The target is a GCN5-related N-acetyltransferase.

Target sequence: MKFSKYSQSDRQEIEALFTRTFSDSEGESEGKLIGHLVHELMNGAETDDIFGFIATEQGQIVGCTFFTRLSFGSRVNAFMLSPVAVDIDHQGKGVGQKLINFGIDHLRERGVELIFTYGDPNYYSKVGFEHVPQEVAEAPFKLTHPEGWLGQSLDGGSIKLPLGQACCVEAFNDPQYW

Starting minibinder: MLHPGAKAFQYRVEALRAKREGEENGNMEEARRIIRELARRFSPEVGPKTRKEIEAALREILN

Co-folded model of the target and the binder:
Amino acid sequence: MKFSKYSQSDRQEIEALFTRTFSDSEGESEGKLIGHLVHELMNGAETDDIFGFIATEQGQIVGCTFFTRLSFGSRVNAFMLSPVAVDIDHQGKGVGQKLINFGIDHLRERGVELIFTYGDPNYYSKVGFEHVPQEVAEAPFKLTHPEGWLGQSLDGGSIKLPLGQACCVEAFNDPQYW
Amino acid sequence: MLHPGAKAFQYRVEALRAKREGEENGNMEEARRIIRELARRFSPEVGPKTRKEIEAALREILN
């Protein structure tokens, strides 16, 4: 299994992976929603604000995740880990954790200081995330489940406080994701 | 939350909120009713793996 940055030729396969995976777990309308989101994430010009990473096995993409910039009032170098998909037949084997750690290592080398995510703390604690109160770092929109607002410092410490409210990339600039 | 199993986590959180409110208000019968309704209303929306995860989490909370 190989881990790498995605390329433009991967776009259709990545969109299909997200649509299929989320349709299976969360339902058809959720699969369509996330497929559209990743299409938008990949449709923009190349930028330092969006990174996508893939897991490949036998010439097929079996996992994909994105990191997208979060901007705070300070100049802290921060990203959000979202979305994450692992092929149905490869789930429960640590592929997502390895892929996330590959992406985190890449971003650490580029000087990223903080990573946030919005998800299940039982899963993300395995890749270094801890709960973050909104008073410490506020999400771009009011969260439906603030219990899932998680973060970590890539420098090996606590998130320094407070950061104020984040601004997300345009693709995530819709309350329905929050 | 954009990861597989996100709805299972969301329902678990909502069930725990209901349980906590029932414990604080002394009305566990209402809390259990709300939790059972969550299991009925949202379980068919998701795939079989996620449904089993939701049902297991809510059963544990109802104990």
């Amino acid at each position: 299994m190989k881990f790498s940055k995605y390329s433009q030729s991967d776009r259709q396969e990545i969109e299909a992976l997200f649509t299929r995976t989320f349709s299976d777990s969360e339902g058809e309308s959720e699969g369509k929603l996330i497929g559209h989101l990743v299409h938008e994430l990949m449709n923009g010009a190349e930028t330092d604000d969006i990174f996508g990473f893939i897991a490949t096995e036998q010439g097929q993409i079996v996992g994909c995740t994105f990191f997208t910039r979060l901007s705070f009032g300070s100049r802290v170098n921060a990203f959000m880990l979202s979305p994450v998909a692992v092929d149905i037949d490869h789930q429960g084997k640590g592929v997502g954790q390895k892929l996330i750690n590959f992406g985190i290592d890449h971003l650490r080398e580029r000087g990223v200081e903080l990573i946030f995510t919005y998800g299940d703390p039982n899963y993300y604690s395995k890749v270094g995330f801890e709960h973050v109160p909104q008073e410490v770092a506020e999400a771009p929109f009011k969260l439906t489940h603030p219990e899932g607002w998680l973060g970590q410092s890539l420098d090996g410490g606590s998130i320094k406080l407070p950061l104020g409210q984040a601004c997300c990339v345009e693709a995530f600039n819709d309350p329905q994701y929050w | 939350m954009l990861h597989p199993g996100a709805k299972a986590f969301q329902y678990r959180v909502e069930a725990l909120r209901a349980k906590r409110e029932g414990e604080e208000n002394g009305n566990m019968e209402e809390a259990r009713r709300i939790i059972r309704e969550l299991a009925r209303r949202f379980s068919p929306e998701v795939g079989p793996k996620t449904r089993k995860e939701i049902e297991a989490a809510l059963r544990e909370i109802l104990n």

Every structure and outcome here is a computed prediction, not a laboratory measurement.

## Round 1: Phe9 and Lys49

The binder takes leucine in place of Phe9, in its first helix, and histidine in place of Lys49, in its third. Phe9 lies against the target's Gly119, Asp120, Pro121, Glu147 and Gly148, while Lys49 hydrogen-bonds to Gln91.

The pair is computed to be strongly unfavorable, so the starting design remains the current lead. Leu9 reaches only Asp120, and His49 trades Gln91 for the target's Ile88 and a backbone bond to Asp24. This patch probably needs a broad ring, though either mutation could be responsible.

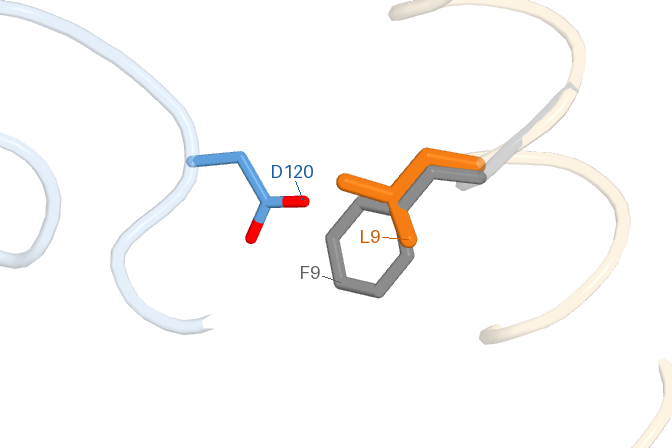
Leucine (new, orange) in place of Phe9 (old, gray) near the target's Asp120 (blue), with the old binder laid onto the new pose. These views use one predicted model apiece and draw its polar contacts as dashes; only those that persist from model to model count as bonds in the text.

## Round 2: Ala6 and Val46

Isoleucine goes in place of first-helix Ala6, which grazes the target's Glu26, and threonine in place of Val46, a loop residue resting on that glutamate.

Together they are computed to be very unfavorable. Both new residues add contacts, Ile6 with the target's Gly119 and Thr46 with Ser25, but the binder's Met1, Leu2 and Val13 each lose some. Local gains may be unsettling the wider fit.

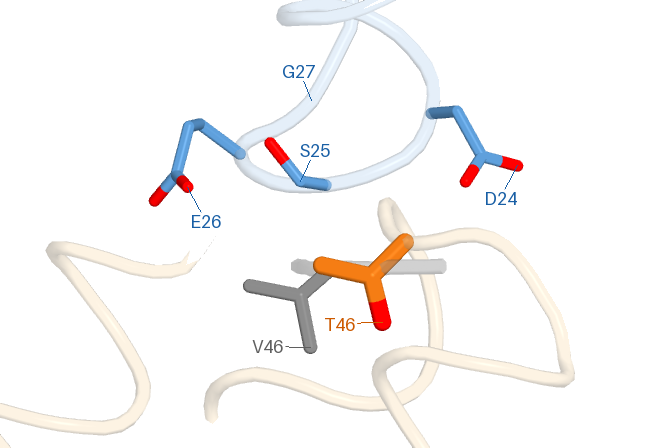
Threonine in place of Val46, beside target residues Asp24 through Gly27.

## Round 3: Leu2 and Glu14

Phenylalanine replaces both Leu2 and Glu14. Leu2, in the N-terminal loop, sits among the target's Phe22, Ile34, Pro83, Phe172 and Tyr177, its backbone bonded to Val84. Glu14, in the first helix, hydrogen-bonds to the target's His145.

This is computed to be unfavorable. Phe2 stays in the hydrophobic pocket, reaching Glu30, Leu33 and Leu37 but losing Phe172. Phe14 only brushes His145, and losing that hydrogen bond may account for some of the cost.

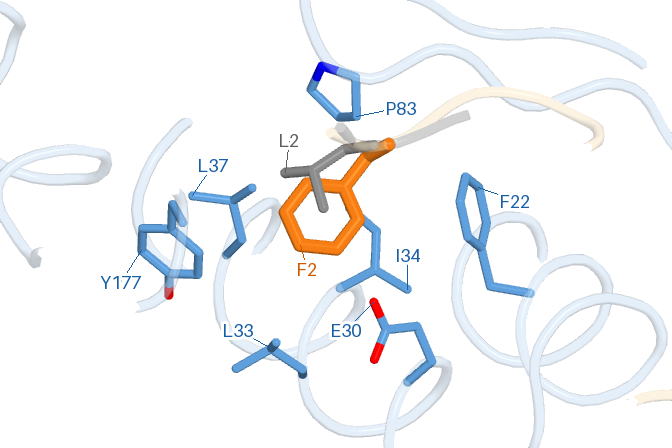
Phenylalanine in place of Leu2, among target residues including Phe22, Ile34 and Tyr177.

## Round 4: Val13

Here lysine stands in place of Val13, which leans from the first helix onto the target's His145 and Glu147.

The mutation is computed to be strongly unfavorable, and the binder can no longer be placed reliably. Although lysine complements Glu147 in charge, the site probably prefers something compact and nonpolar.

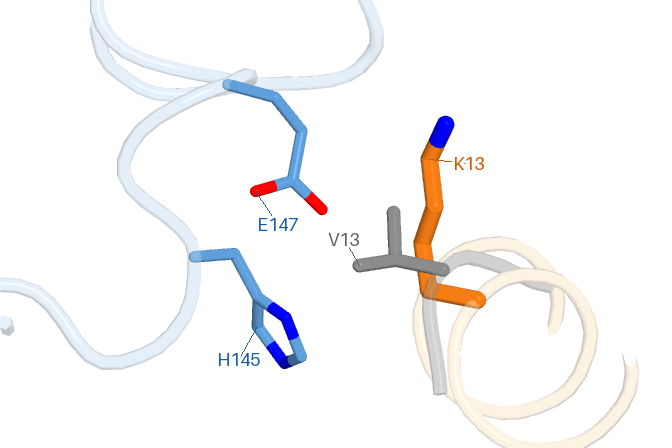
Lysine in place of Val13, with the target's His145 and Glu147.

## Round 5: Val46

Lysine is tried in place of Val46, the loop residue against the target's Glu26.

The result is computed to be highly unfavorable, leaving the binding pose uncertain. A nearby acid is again not enough; valine's short hydrocarbon branches may simply fit better against the glutamate.

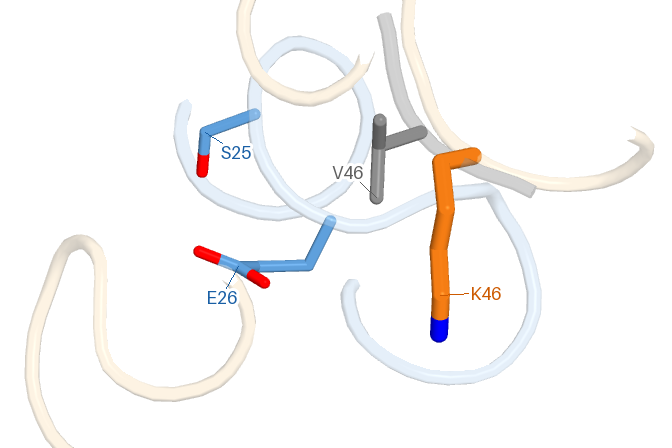
Lysine in place of Val46, with the target's Ser25 and Glu26.

## Round 6: Gln10

The first helix receives arginine in place of Gln10, which rests against the target's His145.

This mutation is computed to be favorable and becomes part of the current lead. Arg10 touches the same histidine, so the contacts do not explain the gain. Positive charge near an acidic target surface is one possibility.

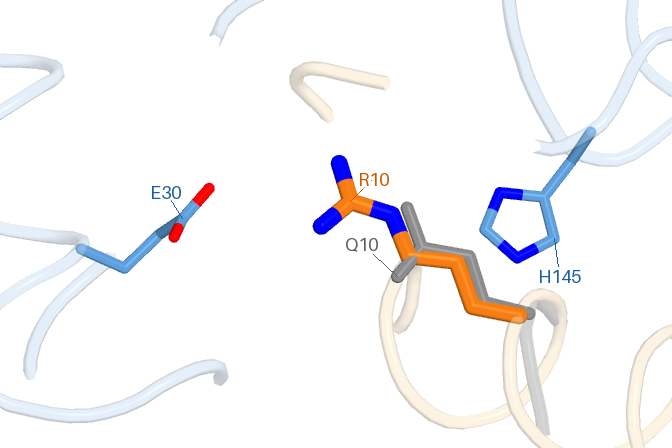
Arginine in place of Gln10, with the target's Glu30 and His145.

## Round 7: Ala6 and Arg10

Serine comes in place of Ala6, whose backbone now bonds to the target's Glu26, and leucine in place of Arg10, against His145.

The combination is computed to be strongly unfavorable. Ser6 loses the bond, Leu10 keeps His145, and the binder's Leu2 slips from the target's Phe22 and Ile34 while gaining Tyr177. A disturbed N-terminus is a plausible cause, though the mutations cannot be separated.

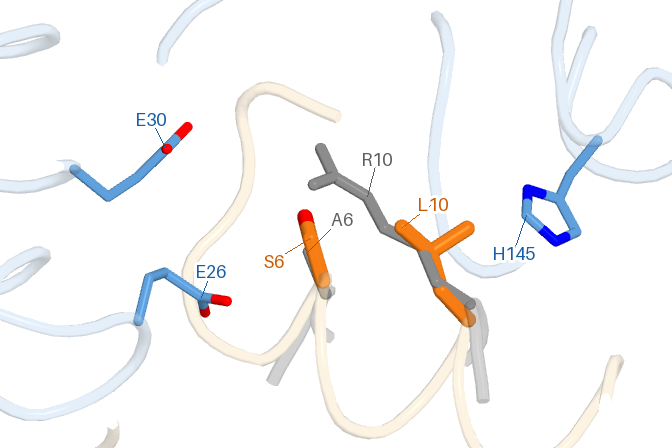
Serine in place of Ala6 and leucine in place of Arg10, with the target's Glu26, Glu30 and His145.

## Round 8: Lys7 and Glu14

Arginine is put in place of Lys7, and methionine in place of Glu14. First-helix Lys7 hydrogen-bonds to and lies along the target's Glu26; Glu14 bonds to His145.

These mutations are computed to be very unfavorable. Arg7 preserves lysine's contacts, but Met14 loses the hydrogen bond, and the binder's Val13 leaves the target's Glu147. That points tentatively to position 14.

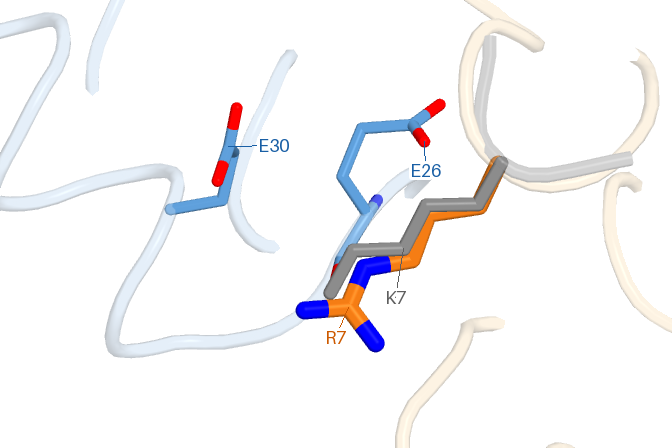
Arginine in place of Lys7, with the target's Glu26 and Glu30.

## Round 9: His3 and Arg10

This round puts glutamate in place of His3 and glutamine in place of Arg10, the residue against the target's His145. His3, in the N-terminal loop, touches the target's Gly119, Asp120 and Tyr124 and bonds to the Asp120 backbone.

The pair is computed to be about neutral, and the current lead stays. Glu3 keeps the backbone bond and adds one to Tyr124, while Gln10 still meets His145. Since arginine outperformed glutamine earlier, Glu3 may be offsetting its removal.

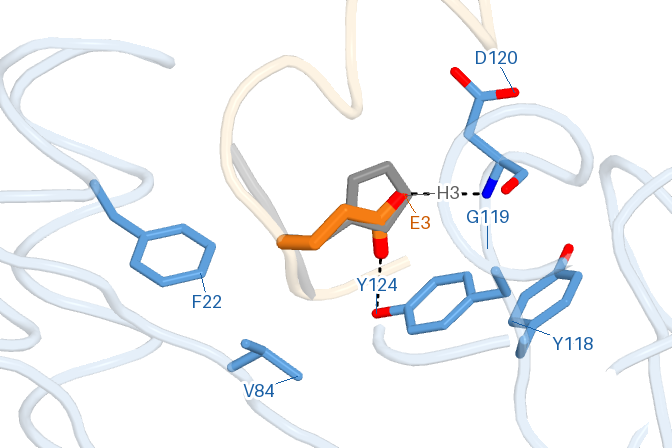
Glutamate in place of His3, near target residues including Asp120 and Tyr124.

## Round 10: Pro4

Alanine goes in place of Pro4, an N-terminal loop residue only lightly touching the target's Thr21, Phe22, Ser25, Glu26, Val84 and Gln91.

The swap is computed to be essentially neutral and is not kept. Ala4 just skims Ser25 and Glu26, suggesting that proline's ring contributes little here.

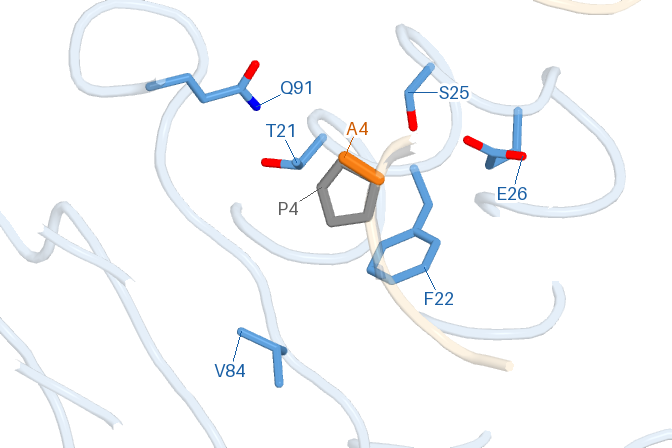
Alanine in place of Pro4, near target residues including Phe22, Ser25 and Glu26.

## Round 11: Gly5 and Val13

Serine is introduced in place of Gly5, a loop residue whose backbone bonds to the target's Glu26, and histidine in place of Val13, against His145 and Glu147.

The outcome is computed to be strongly unfavorable, with no dependable pose. Histidine, like lysine, may be too large and polar at position 13, though the loop could also need glycine's flexibility.

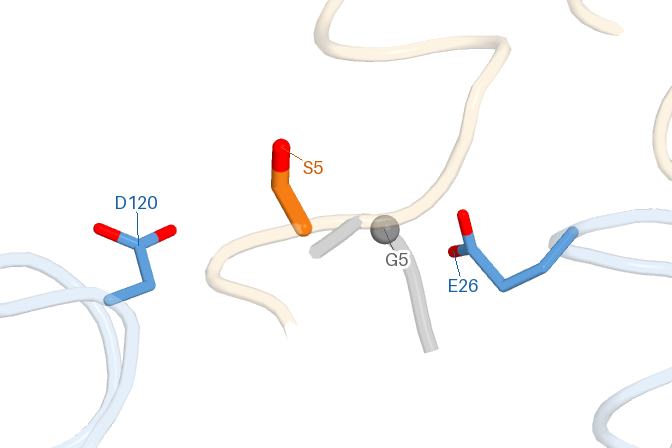
Serine in place of Gly5, with the target's Glu26 and Asp120.

## Round 12: Pro4 and Thr50

The binder gets leucine in place of the loosely engaged Pro4, and valine in place of third-helix Thr50, which hydrogen-bonds to the backbone of the target's Ser25.

The two are computed to be favorable, and both join Arg10 in the current lead. Leu4 settles against the target's Thr21, Phe22, Ser25 and Ala85, while Val50 exchanges the hydrogen bond for packing against Ser25. Leucine probably fills space that proline and alanine leave open, but neither mutation is tested alone.

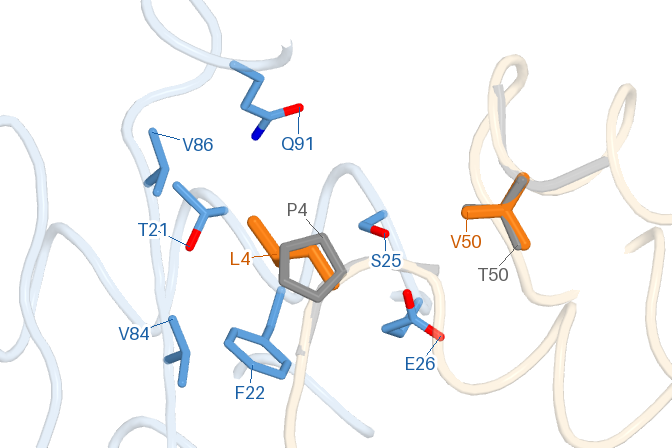
Leucine in place of Pro4 and valine in place of Thr50, near target residues including Thr21, Phe22 and Ser25.

## Round 13: Leu2 and Leu4

Phenylalanine is tried in place of Leu2, in the target's Ile34 pocket, with glycine in place of Leu4, which covers the neighboring Phe22 patch.

This pairing is computed to be unfavorable. Phe2 now only skims the pocket, Gly4 abandons the patch, and the binder's His3 loses the target's Gly119 and Asp120. The loop appears to loosen without its leucines.

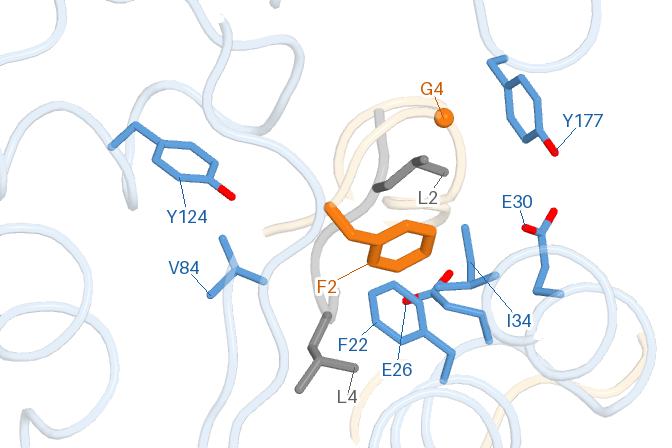
Phenylalanine in place of Leu2 and glycine in place of Leu4, near target residues including Phe22, Ile34 and Tyr177.

## Round 14: Lys7 and Arg17

Glycine goes in place of Lys7, which holds the target's Glu26, and tyrosine in place of Arg17. That first-helix arginine forms a salt bridge with the target's Glu147 and bonds to the Thr144 backbone.

The change is computed to be highly unfavorable. Gly7 retains only its backbone bond to Glu26, and Tyr17 finds no lasting partner. Both losses probably matter, and glycine may also weaken the helix.

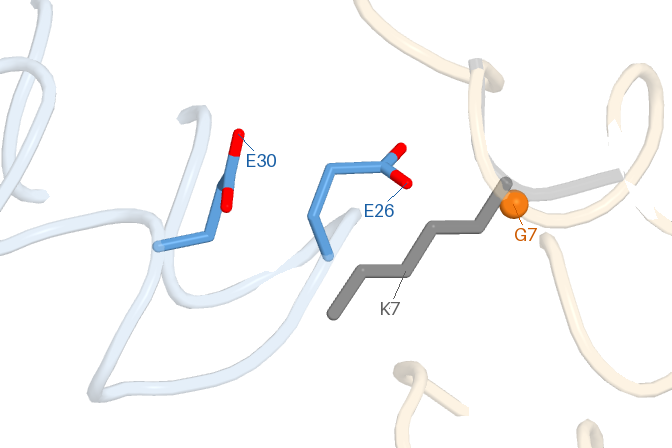
Glycine in place of Lys7, with the target's Glu26 and Glu30.

## Round 15: Lys7 and Arg17

Now alanine stands in place of Lys7, beside the target's Glu26, again with tyrosine in place of Arg17, the partner of Glu147.

This version too is computed to be strongly unfavorable, and its pose is unresolved. Alanine suits helices, so glycine's flexibility is unlikely to be the whole explanation; both variants remove the same basic side chains.

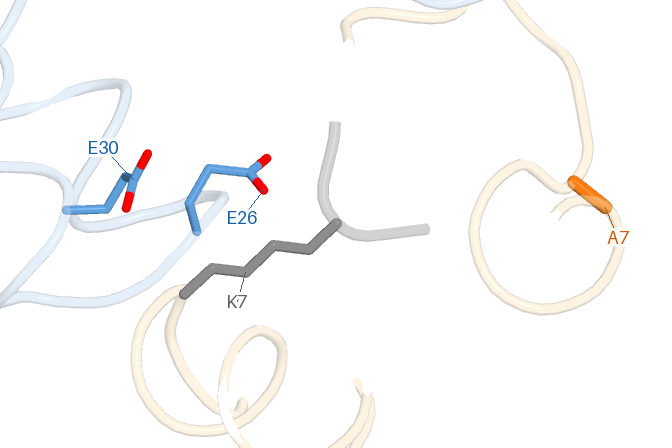
Alanine in place of Lys7 near the target's Glu26 and Glu30, with the variant laid onto the earlier design's pose.

## Round 16: Leu2 and Arg10

Serine comes in place of the pocket residue Leu2, and leucine in place of Arg10, against the target's His145.

Together these are computed to be very unfavorable. The binder shifts: Ser2 meets only the target's Tyr118, without the Val84 backbone bond, while Leu10 keeps His145. Serine is probably too small and polar for the pocket, although Leu10 also featured in round 7's large setback.

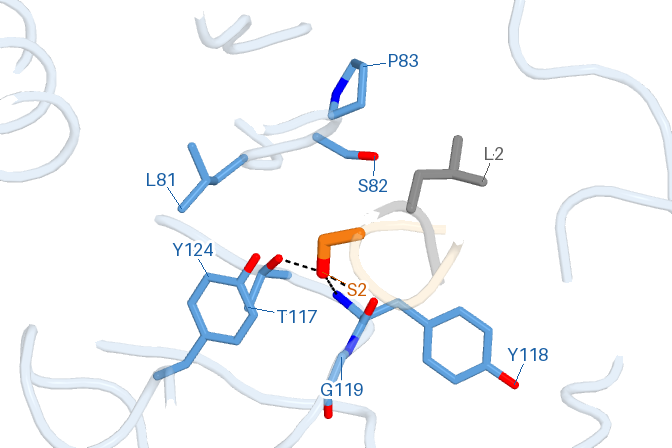
Serine in place of Leu2, near target residues including Pro83 and Tyr118.

## Round 17: Glu14

The sole mutation is leucine in place of Glu14, the hydrogen-bond partner of the target's His145.

It is computed to be unfavorable. Leu14 makes only glancing contact, as phenylalanine and methionine did. With position 14 now isolated, the missing hydrogen bond is the likeliest common explanation.

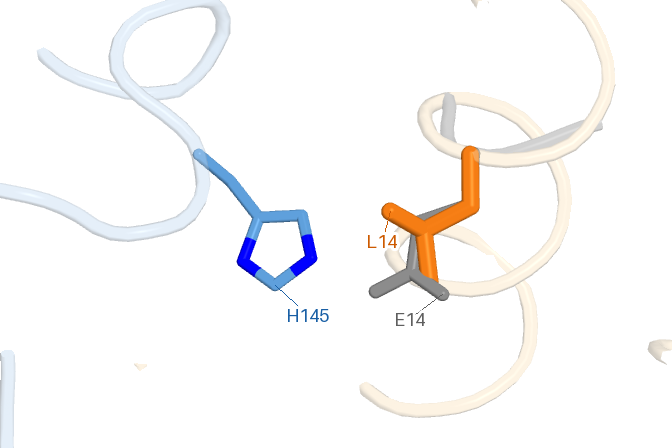
Leucine in place of Glu14, with the target's His145.

## Round 18: Leu4 and Glu45

Lysine replaces both Leu4, on the target's Phe22 patch, and second-helix Glu45, whose backbone bonds to that of the target's Gly27.

The pair is computed to be unfavorable. Lys4 leaves the patch for the target's Gln91, and Lys45 loses the backbone bond. Position 4 seems to prefer a hydrophobic side chain, though either mutation may carry the cost.

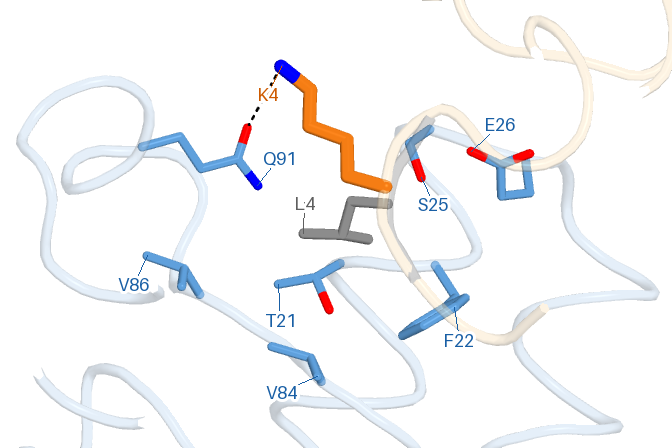
Lysine in place of Leu4, near target residues including Phe22 and Gln91.

## What this target wants

The best design comes from round 12 and carries Leu4, Arg10 and Val50. Against the start it is computed to be strongly favorable, with a confidently predicted interface.

Final sequence: MLHLGAKAFRYRVEALRAKREGEENGNMEEARRIIRELARRFSPEVGPKVRKEIEAALREILN

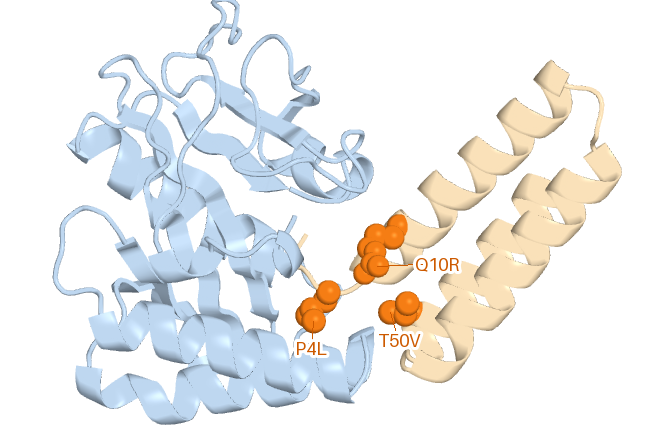
The final complex, with the target pale blue, the binder pale orange and the side chains changed from the start as orange spheres.

The predictions favor an N-terminal loop anchored by leucines: Leu2 in the target's Ile34, Pro83, Phe172 and Tyr177 pocket, and Leu4 over Thr21, Phe22 and Ala85. Between them, histidine or apparently glutamate can bond to the target's Asp120 backbone. Around the target's Ser25 and Glu26, they favor the binder's small Gly5 and Ala6, long basic Lys7, and compact, nonpolar Val46 and Val50.

Along the first helix, the modelled interface relies on Phe9's ring near the target's Pro121, Arg10 and compact Val13 against His145, Glu14 hydrogen-bonded to that histidine, and Arg17 paired with Glu147. The preferences at 9, 10, 13, 14, 17 and elsewhere differ in certainty: single mutations support those at 10, 13, 14 and 46, while the others rest largely on paired changes.

The predictions argue against shrinking or enlarging Leu2, putting hydrophobic residues at 14, giving up Arg17's salt bridge, and placing lysine at 13 or 46 merely because a target glutamate is nearby.